Target, a pectinesterase inhibitor domain-containing protein from Camellia sinensis: MELIKTRVLLTIAISSLILGTFTGEATDTSAEAPTPVSSISSSPSSSPASSPSSEIPDSLEKFITIGINSADEGIKQAQNLLEDSSTSSAVSVCLKQCVENFGYAVDDLKKALDDIAANDNYLLSEDLAAASSDVAGCEQCFEEMVGGNNPVAEFDKAVKFTTSHCLSMLDYTS

Starting binder, a 68-residue minibinder: DPFKAKLLSLLLKRKAERFGRLMRRAAYLLAKAAGDSERSAEIINEAIDTTIDYIKDVIDTTYDVLNN

Predicted structure:
Amino acid sequence: MELIKTRVLLTIAISSLILGTFTGEATDTSAEAPTPVSSISSSPSSSPASSPSSEIPDSLEKFITIGINSADEGIKQAQNLLEDSSTSSAVSVCLKQCVENFGYAVDDLKKALDDIAANDNYLLSEDLAAASSDVAGCEQCFEEMVGGNNPVAEFDKAVKFTTSHCLSMLDYTS
Amino acid sequence: DPFKAKLLSLLLKRKAERFGRLMRRAAYLLAKAAGDSERSAEIINEAIDTTIDYIKDVIDTTYDVLNN
Repeated sequence: MELIKTRVLLTIAISSLILGTFTGEATDTSAEAPTPVSSISSSPSSSPASSPSSEIPDSLEKFITIGINSADEGIKQAQNLLEDSSTSSAVSVCLKQCVENFGYAVDDLKKALDDIAANDNYLLSEDLAAASSDVAGCEQCFEEMVGGNNPVAEFDKAVKFTTSHCLSMLDYTS
Repeated sequence: DPFKAKLLSLLLKRKAERFGRLMRRAAYLLAKAAGDSERSAEIINEAIDTTIDYIKDVIDTTYDVLNN
């Protein structure tokens, strides 16, 4: 009993520290408010000497833009459903989470566009993977809290598909 | 309320995962600014990922204890 009580208190304390850190971050941010004044990037832009390097960034920008548009449509659809009085409280909870998740995905995909301009393929692949993970939260909420039947699943899948395709393109050219 | 406890557990795990990604991004940017190698960022990323996995396990344990 005392050992279990101690574990519970420690866990609550750790969770509070995580929430406190996130609150500081979430209150200001999206982490973009402090433009990570990547001007500290006195930029070691050694361009990789790939032959058709201008064609690959253009293709990546196209797919990333498709992902952004898909996430924006997901936000609109989720908000429309939230205004529908027939939407159950459990579905409403997950739709609110999906709006947040799609918003994070848009932010991450916009960072991916910046990474293309900075010629930083490492950060580009990290930001693409982050966008894919963001939309997974929306699907996970419906799976675990509602039991499936995600009404915005097509937009989750579109973001995942475009980010996976972009990541494959980066992997192929490295 | 079991619904609220399950929801909170899910949301806290998602927040931990997002925090881990932000920490990985920061570690890379600091290594890049210092002129350090990507290998140094990868070592720090492994520590971050391990820490986040531990936090997620603690969240799951707490949920299990509270619902027993």

The site is mostly helical, and the binder meets it chiefly through its first helix. At one end, the target's Ala90, Val93 and Met145 offer a hydrophobic surface. The middle is polar and acidic, with Gln97, Glu100, Asp134 and Gln140 as well as Tyr104. At the other end, the target's Asp120 and Asp127 flank Tyr122 and Leu123.

All structures and binding outcomes here are computed, and none has been tested by experiment. Each variant is compared with the template, the best design up to that point.

## Variant 1: F3M, R18M, R24M

With F3M, R18M and R24M, predicted binding is greatly reduced. In the template, the binder's Phe3 rests on the target's Ala90 and Met145, Arg18 lies against Tyr104 and pairs with Asp134, and Arg24 pairs with Glu126. Methionine supplies neither a ring nor a charge, but the variant cannot be placed reliably and no single mutation can be blamed.

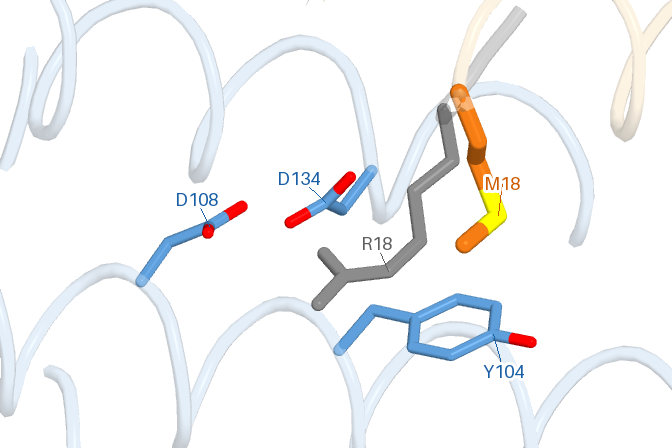
R18M, with the old side chain in gray, the new one in orange, and the target's Tyr104, Asp108 and Asp134 in blue. These views use one predicted model apiece and draw its polar contacts as dashes; a bond that most other predictions lack is treated as absent in the text.

## Variant 2: L10F, R14Q

Together, L10F and R14Q give a predicted gain. The binder's Phe10 keeps leucine's contacts with the target's Gln140 and Cys141, and trades Met145 for Glu144. Gln14 retains arginine's hydrogen bond to the target's Gln140 but gives up Ser133 and Gly137. The binder also shifts, bringing its Glu38 and Glu42 against the target's Tyr122. The credit cannot be divided, and both mutations enter the template.

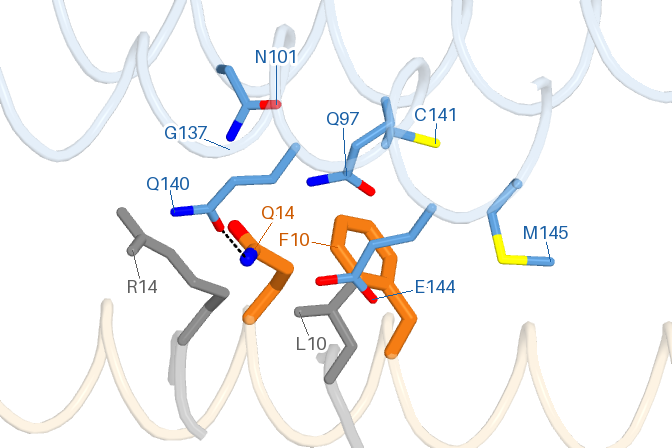
L10F and R14Q, shown with target residues including Gly137, Gln140, Cys141, Glu144 and Met145.

## Variant 3: K15G

Computed binding goes down sharply with K15G. The binder's Lys15 forms a salt bridge with the target's Glu100, while glycine makes no lasting contact. As the binder moves, its Arg18 also loses salt bridges to Asp108 and Asp134. The missing charge is a likely cause, and glycine's flexibility may loosen the helix too.

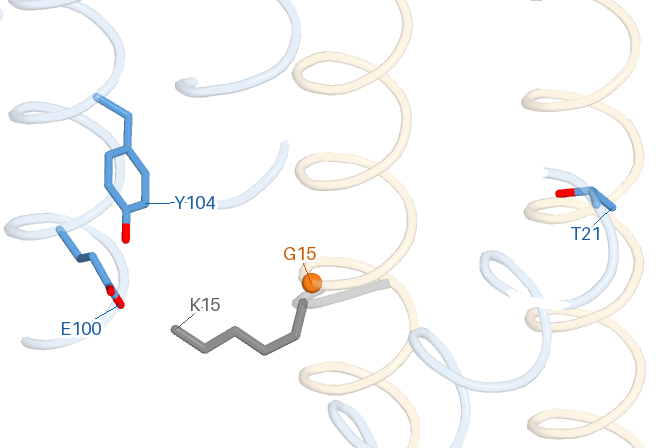
K15G beside the target's Thr21, Glu100 and Tyr104.

## Variant 4: F10M, K15R, R25H

The combination of F10M, K15R and R25H is strongly disfavored by the calculation. The binder's Met10 still sits on the target's Gln140 and Cys141, and Arg15 preserves the bridge to Glu100. His25, however, touches only Leu123, whereas arginine also pairs with Asp127. Histidine is shorter and mostly neutral, which makes it a plausible suspect, though it is not tested alone.

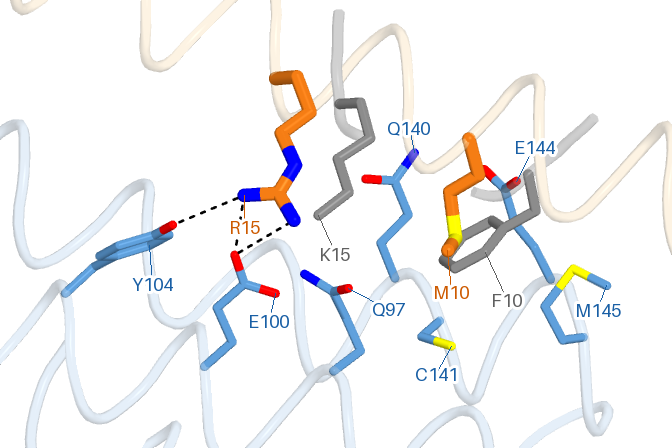
F10M and K15R, with target residues including Glu100, Gln140, Cys141 and Met145.

## Variant 5: R25N

R25N alone brings a large predicted loss, and the model finds no dependable placement for the binder. In the template, Arg25 lies along the target's Leu123 and reaches Asp127, despite the like charge of the target's Lys111 nearby. Short, neutral asparagine probably replaces neither the packing nor the ion pair.

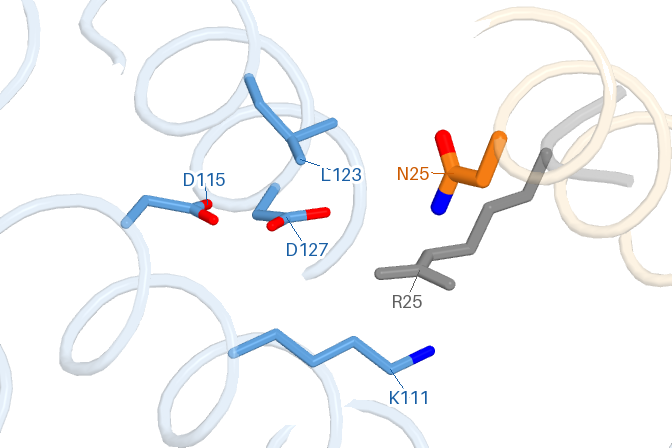
R25N among the target's Lys111, Asp115, Leu123 and Asp127.

## Variant 6: Q14F, F19Y

A binder carrying Q14F and F19Y is predicted to bind far more weakly. Phe14 gives up the hydrogen bond to the target's Gln140 and settles against Asn101, Tyr104 and Asp134. The binder's Phe19 only grazes the target, and Tyr19 has no consistent partner. In the shifted pose, the binder's Phe3 leaves Ala90 and Met145, so the new ring contacts may come at the expense of the overall fit.

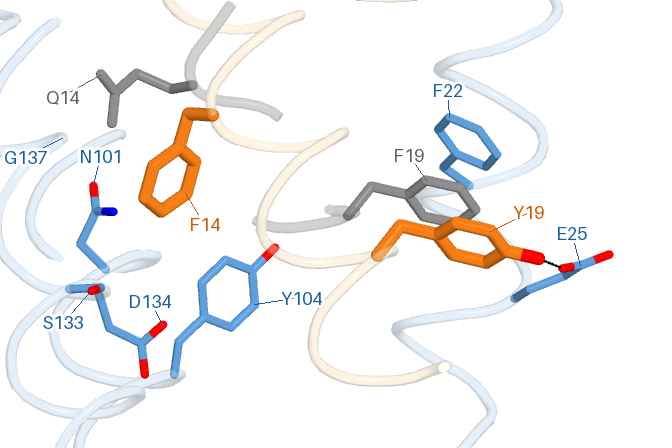
Q14F and F19Y, with target residues including Phe22, Asn101, Tyr104 and Asp134.

## Variant 7: K6L, F19Y

Pairing K6L with F19Y makes computed binding go down steeply. The binder's Lys6 donates a hydrogen bond to the backbone of the target's Glu144. Leucine can touch that residue but has no side-chain donor. Tyr19 now meets the target's Leu19, while the binder's Phe3 and Leu7 slip off Ala90 and Val93. Either mutation could be responsible.

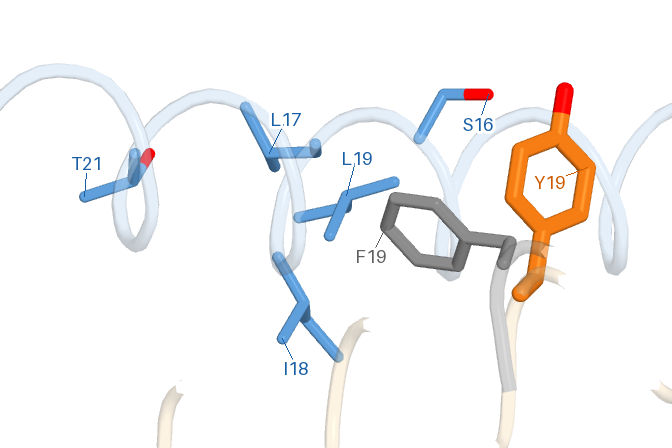
F19Y near the target's Ser16, Leu17, Ile18, Leu19 and Thr21.

## Variant 8: Q14W

On its own, Q14W leaves predicted binding much reduced. Like phenylalanine, tryptophan lies against the target's Asn101, Tyr104 and Asp134, here adding Gly137, and the hydrogen bond to Gln140 disappears. Both arginine and glutamine make that bond, which suggests that this polar spot suits a flexible hydrogen-bonding side chain better than a bulky ring.

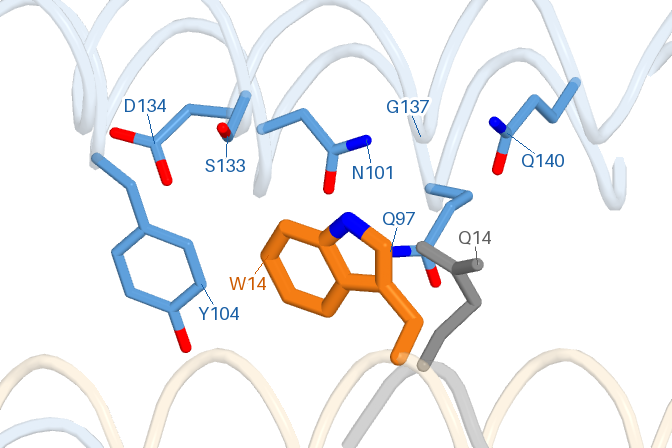
Q14W, with target residues including Asn101, Tyr104, Asp134, Gly137 and Gln140.

## Variant 9: A31G

With A31G, predicted binding is improved. Neither alanine nor glycine at this binder position holds a contact with the target, so local contacts do not explain the result. The pose does change: the binder's Gln14 exchanges its hydrogen bond to Gln140 for bonds to Asn101 and the Gly137 backbone, and Lys6 packs against Glu144. The effect may be indirect. Gly31 joins the template.

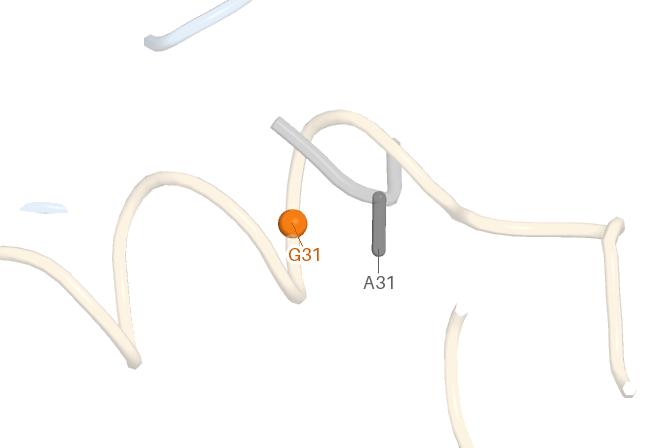
A31G, with the old binder laid onto the new pose and no target residue close enough to draw.

## Variant 10: L7I, R25N

L7I with R25N produces a large predicted loss. The binder's Leu7 touches the target's Val93 and Met145, but isoleucine keeps only Met145. Asn25 stays on Leu123 without the salt bridges that arginine makes to Asp115 and Asp127 in this template. That agrees with variant 5, although the cost of Ile7 cannot be separated out.

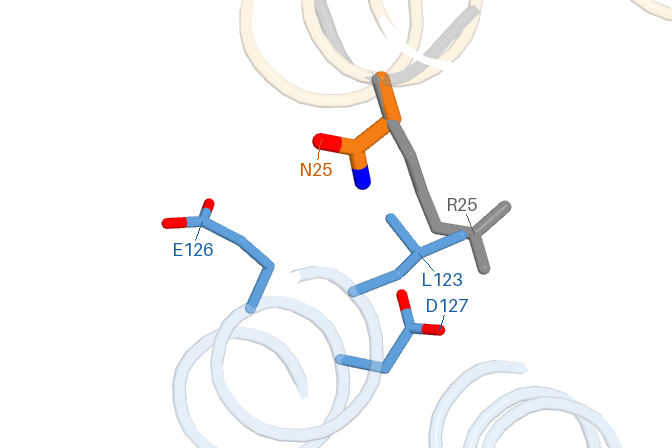
R25N near the target's Leu123, Glu126 and Asp127, with the old binder laid onto the new pose.

## Variant 11: L7M

The L7M variant is predicted to bind more weakly. Methionine touches the same target residues as leucine, Val93 and Met145, while the binder's Lys6 stops packing against Glu144. The contacts explain little here, though leucine's more compact shape may fit this surface better.

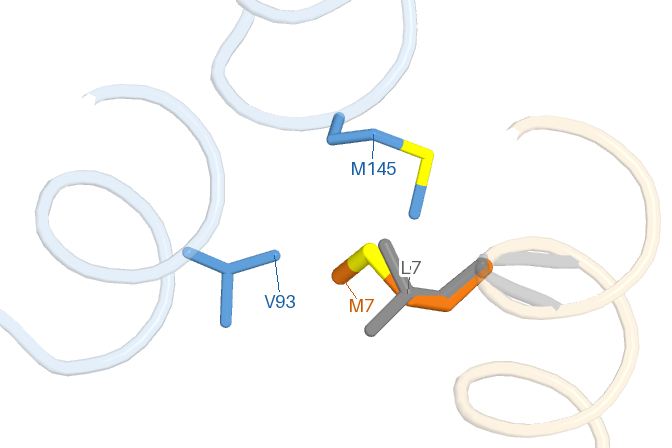
L7M against the target's Val93 and Met145, with the old binder laid onto the new pose.

## Variant 12: F10M, R18E, R21F

The calculation heavily disfavors F10M, R18E and R21F together, and it yields no trustworthy pose. In the template, the binder's Phe10 covers the target's Gln140, Cys141 and Glu144, Arg18 pairs with Asp108 and Asp134, and Arg21 also pairs with Asp134. Removing both positive charges and adding a negative one probably sets up repulsion at this acidic patch, but no mutation is isolated.

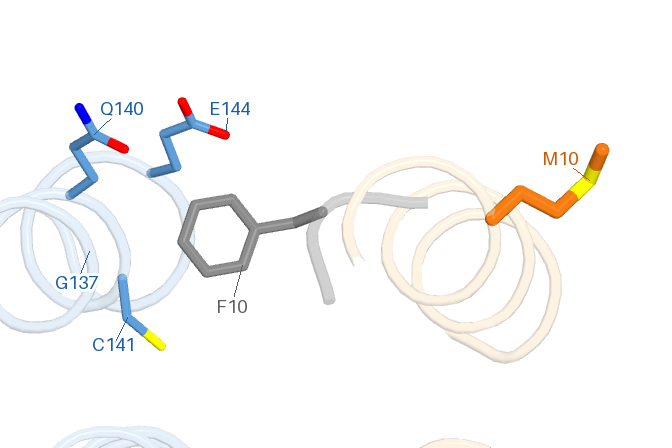
F10M by the target's Gly137, Gln140, Cys141 and Glu144, with the variant laid onto the earlier design's pose.

## Variant 13: R18I

Computed binding goes down with R18I. Isoleucine keeps the contact with the target's Tyr104 but cannot pair with Asp108 or Asp134. The binder's Arg21 picks up a bridge to Asp108, which may soften the loss. Packing alone seems insufficient at position 18, in keeping with the methionine and glutamate variants.

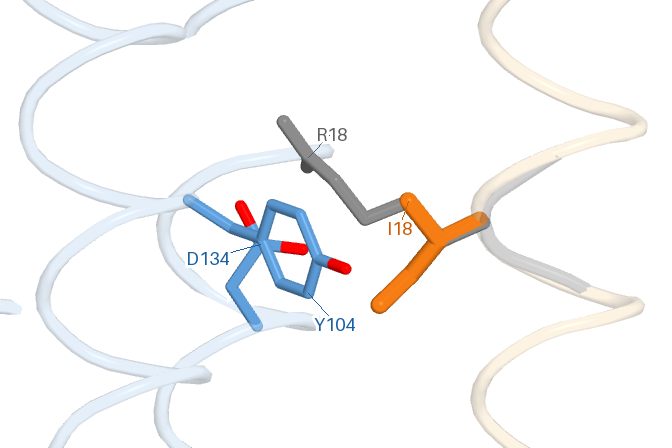
R18I beside the target's Tyr104 and Asp134, with the old binder laid onto the new pose.

## Variant 14: F3W, F10L, R24S

The set F3W, F10L and R24S is favored by the calculation. The binder's Phe3 touches only Met145 in the template, whereas the larger Trp3 spans the target's Ala90, Val93 and Met145. Leu10, the starting residue, keeps the same partners as Phe10, and neither Arg24 nor Ser24 engages the target steadily. Broader hydrophobic coverage by tryptophan is a reasonable but unproven explanation. All three mutations pass into the template.

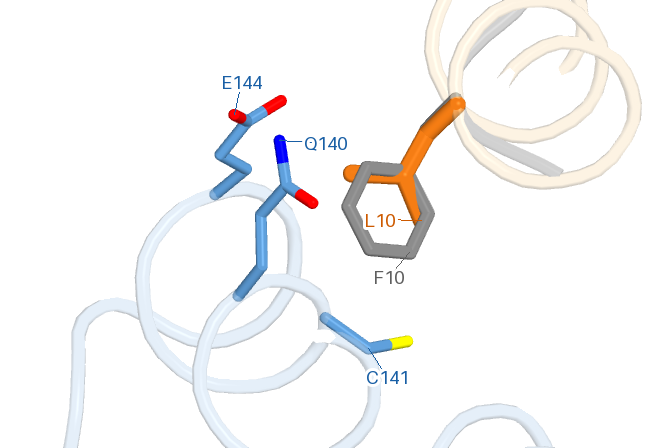
F10L against the target's Gln140, Cys141 and Glu144, with the old binder laid onto the new pose.

## Variant 15: V58I

V58I leaves predicted binding essentially unchanged. The position lies in the binder's second helix, where neither valine nor isoleucine keeps a stable contact with the target, so the extra carbon apparently has little to offer. The template keeps Val58.

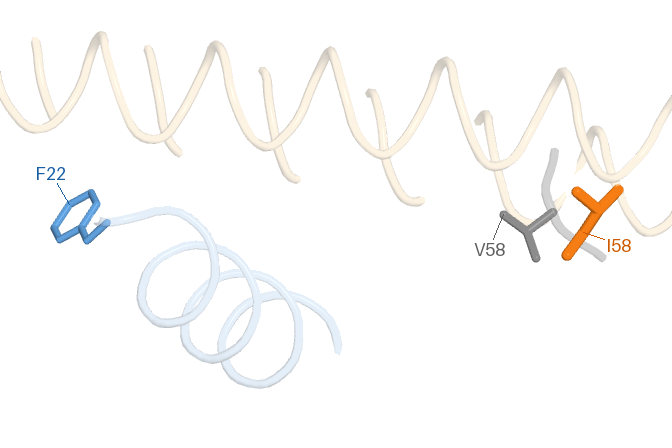
V58I near the target's Phe22.

## What the target wants

The best design overall is variant 14: DPWKAKLLSLLLKQKAERFGRLMSRAAYLLGKAAGDSERSAEIINEAIDTTIDYIKDVIDTTYDVLNN

It differs from the start by F3W, R14Q, R24S and A31G. Its predicted binding is greatly improved, and its interface is modelled with confidence.

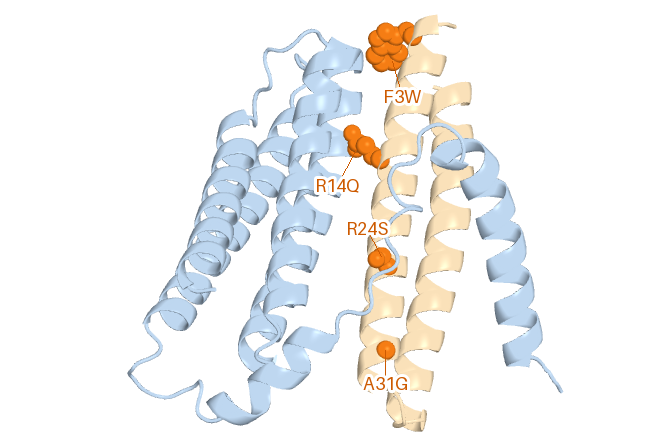
The whole final complex, with the target in pale blue, the binder in pale orange, and side chains that differ from the start as orange spheres.

The predictions favor a helix with a hydrophobic end, a polar center and a run of positive charges. On the binder, the best design uses Trp3 and Leu7 to cover the target's Val93 and Met145, and either leucine or phenylalanine serves at position 10, over Cys141. Lys6 donates a hydrogen bond to the Glu144 backbone. Position 14 suits glutamine, which in the final model bonds to Gln97, Asn101, Gln140 and the Gly137 backbone.

Long, positive side chains are favored opposite the target's acids: Lys15 for Glu100, Arg18 for Asp108 and Asp134, and Arg25 for Asp115 and Asp127. The binder's Arg21 also pairs with Asp134, and Tyr28 and Lys32 engage Asp120, though none of these is tested alone. Position 24 can do without a charge, and Gly31 is favored for unclear reasons.

The calculations argue against bulky rings at position 14, methionine at position 7, and losing the positive charge at positions 15, 18 or 25.